# Minibinder variants against a Sulfolobaceae heme-binding protein

The target is a heme-binding protein from Sulfolobaceae.

Target sequence: MNILNKLGISDELADMLINEAVRKAKELGVNVSIAIVDEGGELKAFKRMDGAPILTIQIAIDKSWTAVSFGIPTHEWYNILKDNPSLAMGFPKIPRLIIFGGGFPIIYKEQVIGGIGVSGASAEQDMEIAKSALKRLES

Starting binder sequence: SDEEAEEALRREVERIARESRRRRLSFPSYFYRVWRALKRAAEDQGGNDDVRRRFLSIGVRYGLRLFQ

Backbone model:
Amino acid sequence: MNILNKLGISDELADMLINEAVRKAKELGVNVSIAIVDEGGELKAFKRMDGAPILTIQIAIDKSWTAVSFGIPTHEWYNILKDNPSLAMGFPKIPRLIIFGGGFPIIYKEQVIGGIGVSGASAEQDMEIAKSALKRLES
Amino acid sequence: SDEEAEEALRREVERIARESRRRRLSFPSYFYRVWRALKRAAEDQGGNDDVRRRFLSIGVRYGLRLFQ
Repeated sequence: MNILNKLGISDELADMLINEAVRKAKELGVNVSIAIVDEGGELKAFKRMDGAPILTIQIAIDKSWTAVSFGIPTHEWYNILKDNPSLAMGFPKIPRLIIFGGGFPIIYKEQVIGGIGVSGASAEQDMEIAKSALKRLES
Repeated sequence: SDEEAEEALRREVERIARESRRRRLSFPSYFYRVWRALKRAAEDQGGNDDVRRRFLSIGVRYGLRLFQ
């Protein structure tokens, strides 16, 4: 039988992550868009803070999508690509793919259950906001 | 040696691939586990950027090949 086992984030957990990300963004004094996608890469929850530019909507969604697609943080792709020239020429041209920081897989029991993406501040701040939200998933 | 560490990493990635297929895990869940093994191996080798980059390259190419 060829059926995969997949776990997916609930809407309640997605809301909790967004609320924590907003709290952290306010602490840092920045306005961001925050996107949560499910295990299939489909949008599950989203918030754009007042003051976050409209471009951040799609970037946050695409960061979360990228992160769930491979199960690794978006900023890791730069390190992979710089040592792989043929991949570096093609990979960034893939629609929706983001290779800079702010996207993270959501992990439960060593499985990817979704993705989070943050856009609107510096790459470091976007990452810090996403990491702060993910800390609420203590085992 | 570096060659022994790389061979150990390849064996670990092979183990992860077999276990992931046995457990019927999704591709992202498999690749997350490969990536975590890469980070651990790089740290065990002192964690400098050249070692980390080489291990990432091995893991990406080899890990993508083995998930079939």

All structures and binding changes are computed predictions, not measurements.

## The binder's loop and helix 2, with accompanying helix 3 positions

Round 1 mutates the binder from S to W at position 29 and L to Y at position 56. S29, in helix 2, rests on target Q111 and hydrogen-bonds to the V112 backbone; L56, in helix 3, grazes target N79. The pair greatly weakens predicted binding. The variant cannot be placed reliably on the target, possibly because tryptophan is too bulky beside this strand.

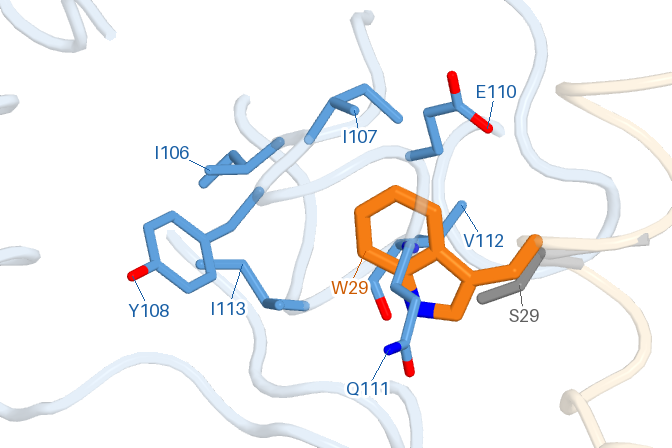
S to W at position 29, overlaid on the earlier pose near target Q111 and V112, with the old side chain gray, the new orange and target residues blue. Each close-up shows one of several predicted models, with close polar atoms joined by dashes; a bond that most other predictions lack is treated as absent in the text.

Round 2 changes P to D at position 28 and L to N at position 56. Binder P28 sits against target V68, S69 and V112, while L56 skims target N79. The model makes this a loser by a wide margin. No dependable pose emerges; a carboxylate may be unwelcome between valines, though neither mutation is tested alone.

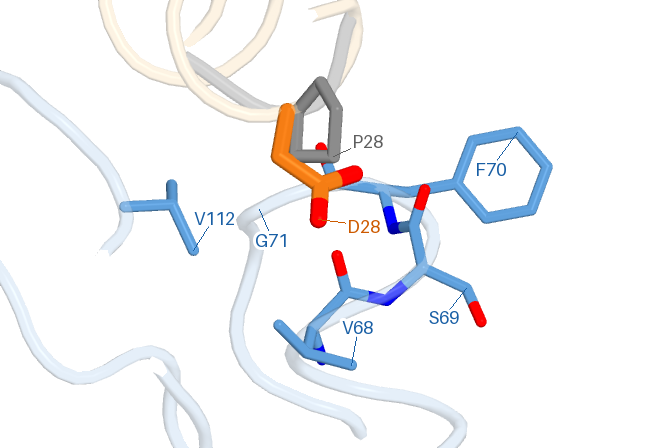
P to D at position 28, overlaid on the earlier pose near target V68, S69 and V112.

Round 3 changes L to R at position 25, a loop residue lying against target Q111. Judged against the best design so far, still the starting sequence, it confers diminished predicted binding. Its placement is uncertain, so lost nonpolar packing is only a tentative explanation.

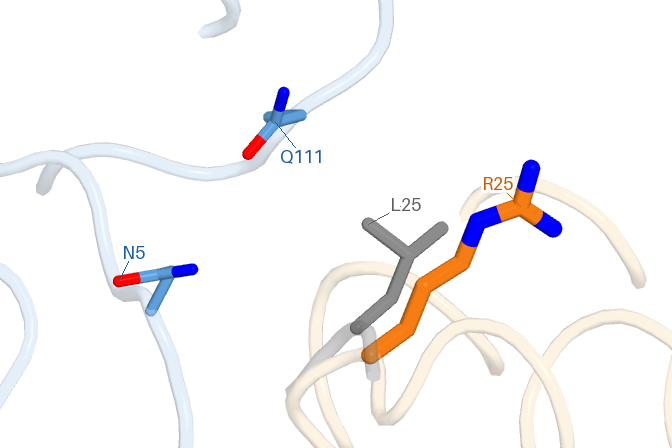
L to R at position 25, with target N5 and Q111.

Round 4 changes R to M at position 24 and R to Y at position 61. In the loop, R24 touches target L4 and hydrogen-bonds to the M1 and N5 backbones; in helix 3, R61 brushes target N84. Following these mutations, the target is expected to be bound about as well as before, and neither is kept. M24 lies along target N2, I3 and L4 and retains the main-chain bond to N5, while Y61 finds no lasting partner. New packing may offset the lost hydrogen bond.

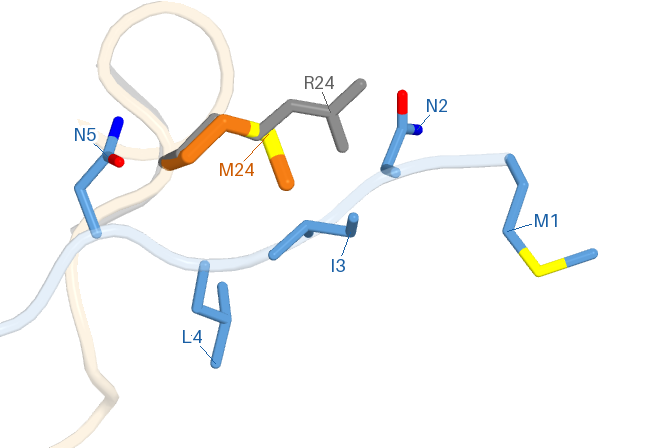
R to M at position 24, with target M1 through N5.

Round 5 changes F to M at position 31 and R to A at position 61. F31, in helix 2, leans on target F70, and R61 brushes target N84. The pair strengthens predicted binding and is carried forward. M31 only grazes target F70 and I72, as A61 does N84 and L87. Elsewhere, binder W35 gains a hydrogen bond to target E76, S57 bonds to the target D83 backbone, and R53 meets target N79, although R24 releases target M1. The benefit may come from better seating of both helices.

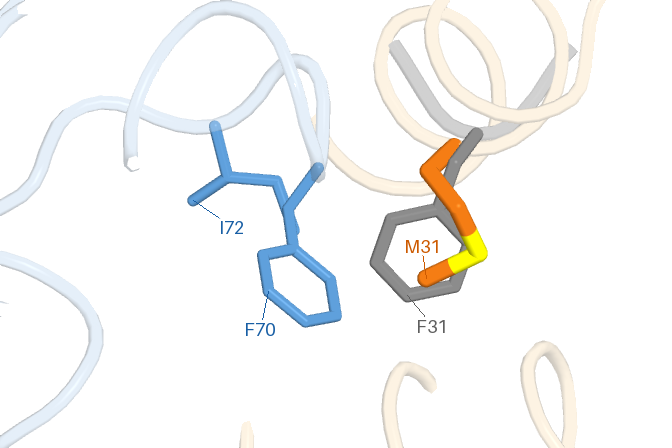
F to M at position 31, with target F70 and I72.

Round 6 changes Y to R at position 32, where the helix 2 tyrosine nestles against target G71, I107 and E110. This is a heavy loser for predicted binding. No reliable pose results, suggesting that a positive charge near target E110 cannot replace the ring's packing.

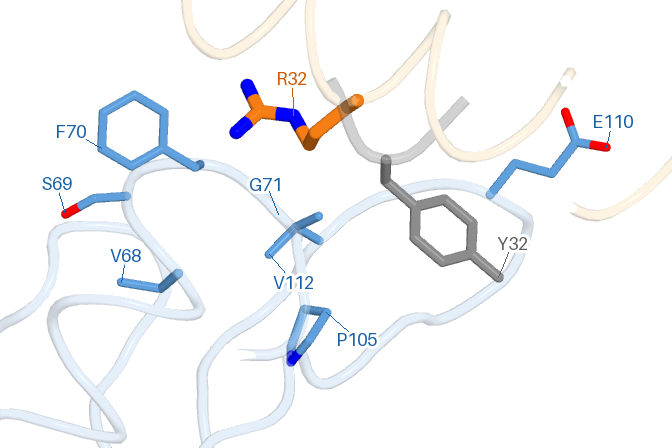
Y to R at position 32, with target G71, E110 and V112.

## Helix 3 and the surrounding interface

Round 7 changes S to Q at position 57 and A to E at position 61. Binder S57 fits against target I80 and D83 and hydrogen-bonds with D83 and N84; A61 skims target N84 and L87. Relative to the best design so far, the pair confers poorer modelled binding. Q57 merely brushes target N84, E61 has no stable contact, and binder L64 leaves target L87. Glutamine may be too long for serine's bonds, and the added acid may also contribute.

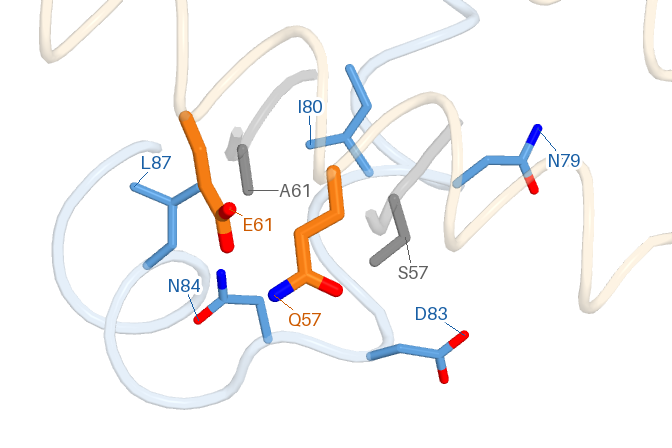
S to Q at position 57 and A to E at position 61, with target I80, D83, N84 and L87.

Round 8 changes I to H at position 58, a helix 3 site without persistent target contact. The target is predicted to be bound about equally well, and isoleucine stays. H58 grazes target D83, which binder R54 now also touches, but the hydrogen bonds gained in round 5 disappear. These shifts may cancel.

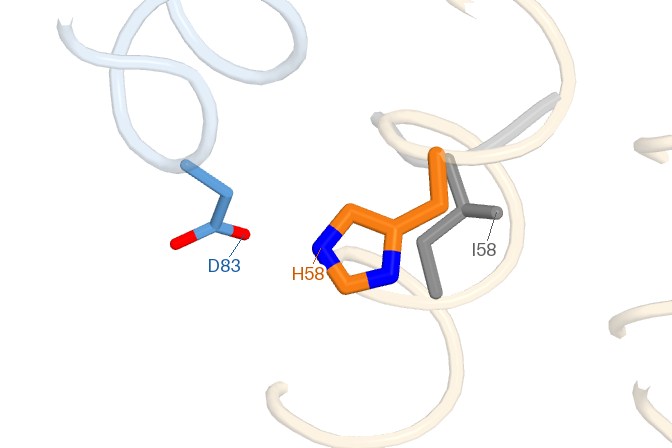
I to H at position 58, with target D83.

Round 9 changes R to A at position 24 and L to K at position 64. R24 now only skims target L4, while L64, in helix 3, rests on target L87. The mutations weaken computed binding. The binder shifts, with A24 touching target L4 and bonding to N5 through the backbone, while K64 holds no contact. Lysine probably suits the nonpolar patch poorly, though its effect is not isolated.

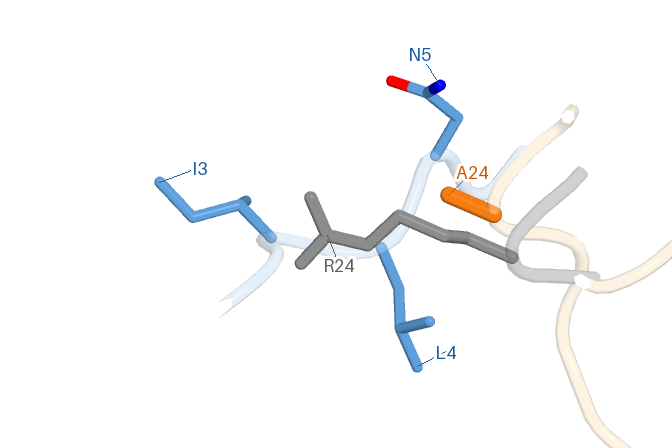
R to A at position 24, with target I3, L4 and N5.

Round 10 changes W to H at position 35 and S to E at position 57. W35, in helix 2, covers target I72, P73 and E76 and hydrogen-bonds to E76; S57 bonds with target D83 and N84. The pair ranks as a severe loser for predicted binding. H35 keeps the same neighbors without the hydrogen bond, and E57 scarcely reaches target I80 and N84. Lost bonds at both sites, and an acid near target D83, are plausible causes.

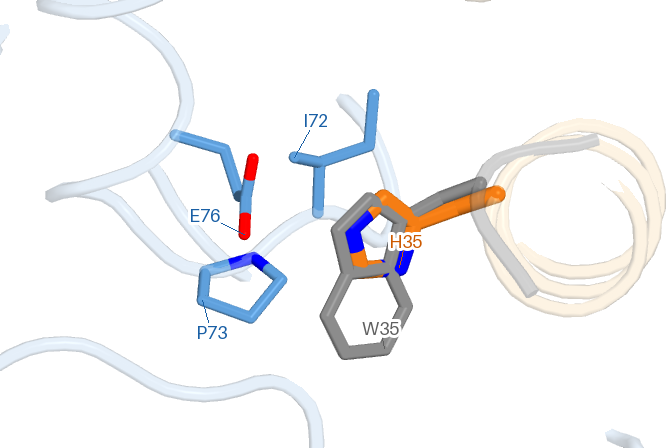
W to H at position 35, with target I72, P73 and E76.

Round 11 changes R to F at position 53 and S to N at position 57. R53, in helix 3, touches target N79, forms a salt bridge with D83 and lies against the like-charged K82; S57 bonds with target D83 and N84. Compared with the best design so far, the variant shows reduced predicted binding. F53 lies against target N79, I80 and K82, but N57 only brushes I80 and N84. The missing polar interactions may outweigh the new packing.

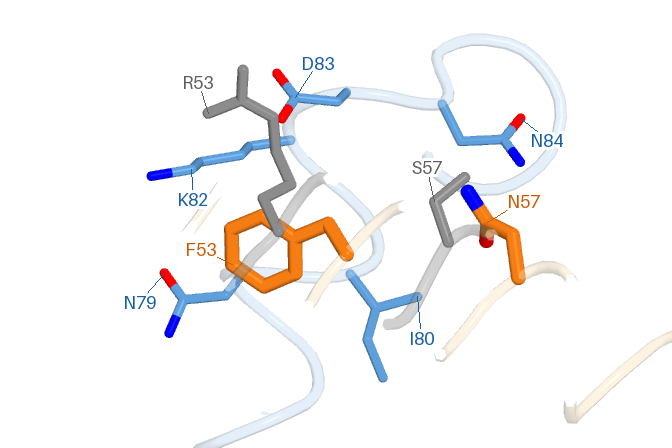
R to F at position 53 and S to N at position 57, with the old binder overlaid on the new pose near target N79, I80, K82, D83 and N84.

Round 12 changes S to N at position 29 and R to Q at position 53. S29 bonds to the target V112 backbone, and R53 meets target N79, K82 and D83. After these mutations, the target is expected to be bound better, and both are kept. N29 preserves the backbone bond and adds packing against target Q111. Q53 touches only target N79, while binder S57 now bonds to the target's N79 backbone and D83 side chain. Relief of repulsion from target K82 may help when serine remains at 57, but either mutation could be responsible.

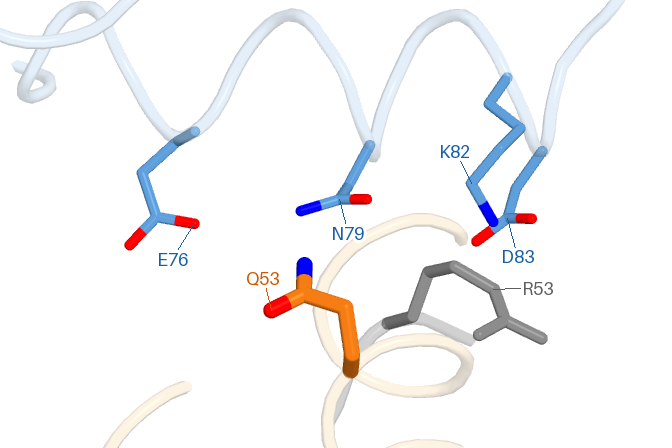
R to Q at position 53, with target N79, K82 and D83.

## The target surface from E76 to N84

Round 13 changes L to R at position 56 and V to I at position 60. In helix 3, L56 now grazes target E76 and V60 rests on target I80. The pair leaves predicted binding essentially as it is and is not adopted. R56 forms a salt bridge with target E76, and I60 touches E76 and I80. Binder M31 and Y32 lose contact with target I72 and G71, respectively, perhaps offsetting those gains.

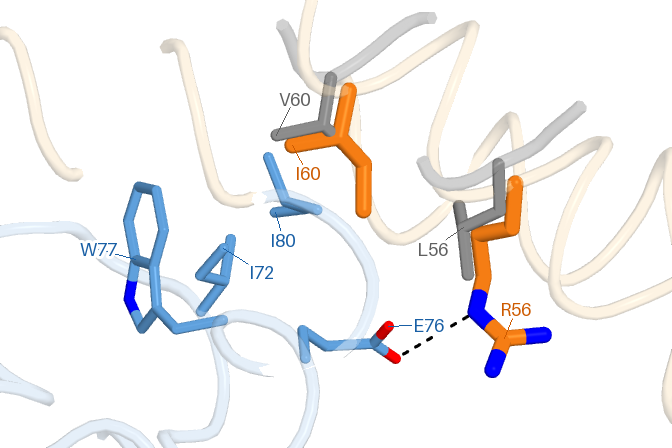
L to R at position 56 and V to I at position 60, with target E76 and I80.

Round 14 changes S to V at position 57 and I to V at position 58. S57 hydrogen-bonds with target N79, D83 and N84, while I58 skims N84. In the model, this variant loses by a large margin. V57 simply rests against target D83, V58 has no regular partner, and binder L64 leaves target L87. Removal of the serine hydroxyl is the likelier cause.

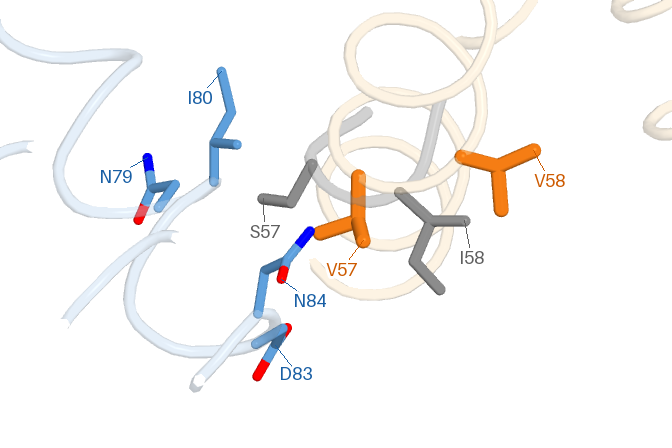
S to V at position 57 and I to V at position 58, with target N79, I80, D83 and N84.

Round 15 changes K to L at position 39, where the helix 2 lysine lightly touches target E76. Judged against the best design so far, it confers improved predicted binding and is carried forward. L39 makes no sustained target contact, but binder R52 gains a salt bridge with target E76, and V60 reaches target I72 and W77. The effect appears indirect: removing lysine may free the glutamate for a better-placed partner.

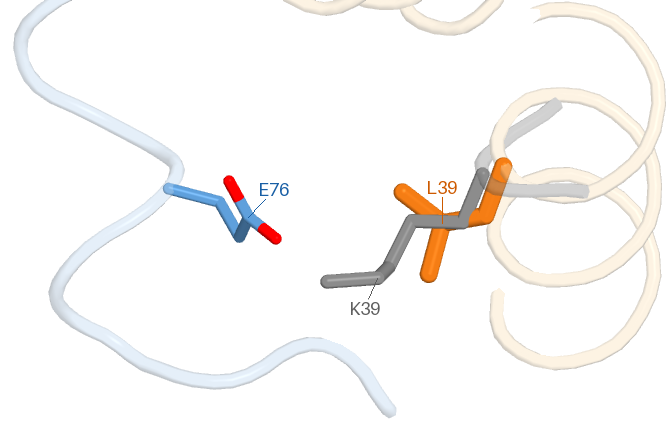
K to L at position 39, with target E76.

Round 16 changes R to W at position 52, the helix 3 arginine paired with target E76. With this mutation, the target is predicted to be bound far less well. W52 finds no lasting contact, binder V60 and L64 both leave target W77, and V60 also leaves target I72. The salt bridge may therefore help seat the helix.

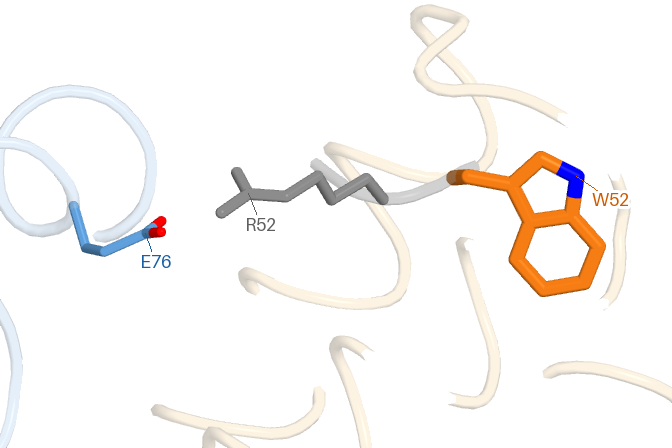
R to W at position 52, with target E76.

Round 17 changes S to P at position 57, whose serine bonds with target N79, D83 and N84. This mutation sharply weakens modelled binding. P57 sits against target N79 and I80 without hydrogen bonds, and binder V60 and L64 lose some packing. Proline lacks the hydroxyl and may also distort helix 3.

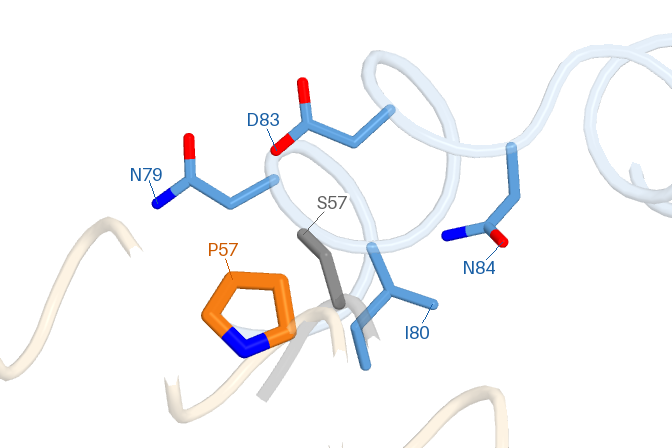
S to P at position 57, with target N79, I80, D83 and N84.

## The whole interface

The best design overall comes from round 15, with a confidently modelled interface and far better predicted binding than the start. It differs from the start by carrying N29, M31, L39, Q53 and A61.

Final binder sequence: SDEEAEEALRREVERIARESRRRRLSFPNYMYRVWRALLRAAEDQGGNDDVRQRFLSIGVAYGLRLFQ

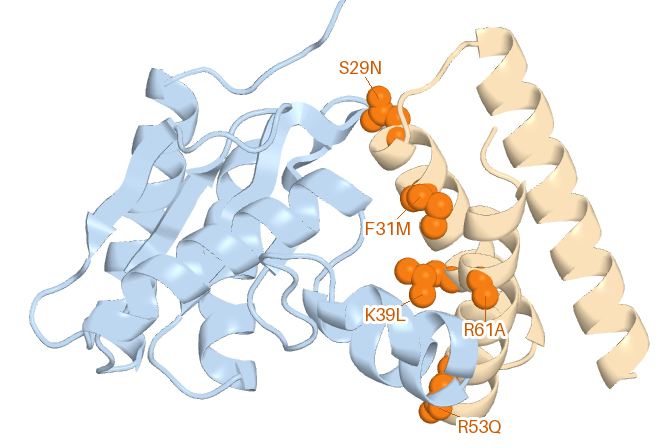
The final complex, with the target pale blue, the binder pale orange and side chains that differ from the start as orange spheres.

In and beside binder helix 2, the predictions favor leucine at 25, proline at 28 against target V112, and a compact polar residue at 29 that bonds to the V112 backbone. They favor tyrosine at 32 against target G71, I107 and E110, and tryptophan at 35 across target I72, P73 and E76. Binder F27 and R33 also contact the target, at F70 and E110, but are never varied.

In helix 3, they favor arginine at 52 paired with target E76, helped by leucine rather than lysine at 39 in helix 2. Nonpolar residues at 60 and 64 cover target I72, W77, I80, L87 and F91. Serine suits position 57 beside target N79, D83 and N84: every variant replacing it fares worse, although only proline is tested alone. Binder Q53 is supported only together with N29, and M31 only with A61.

The predictions argue against new charges at binder positions 25 and 32 and against trading the salt bridge at 52 for an aromatic ring. On the weaker evidence of paired mutations, they also disfavor charge at 28 or 64, bulk at 29 and a smaller ring at 35.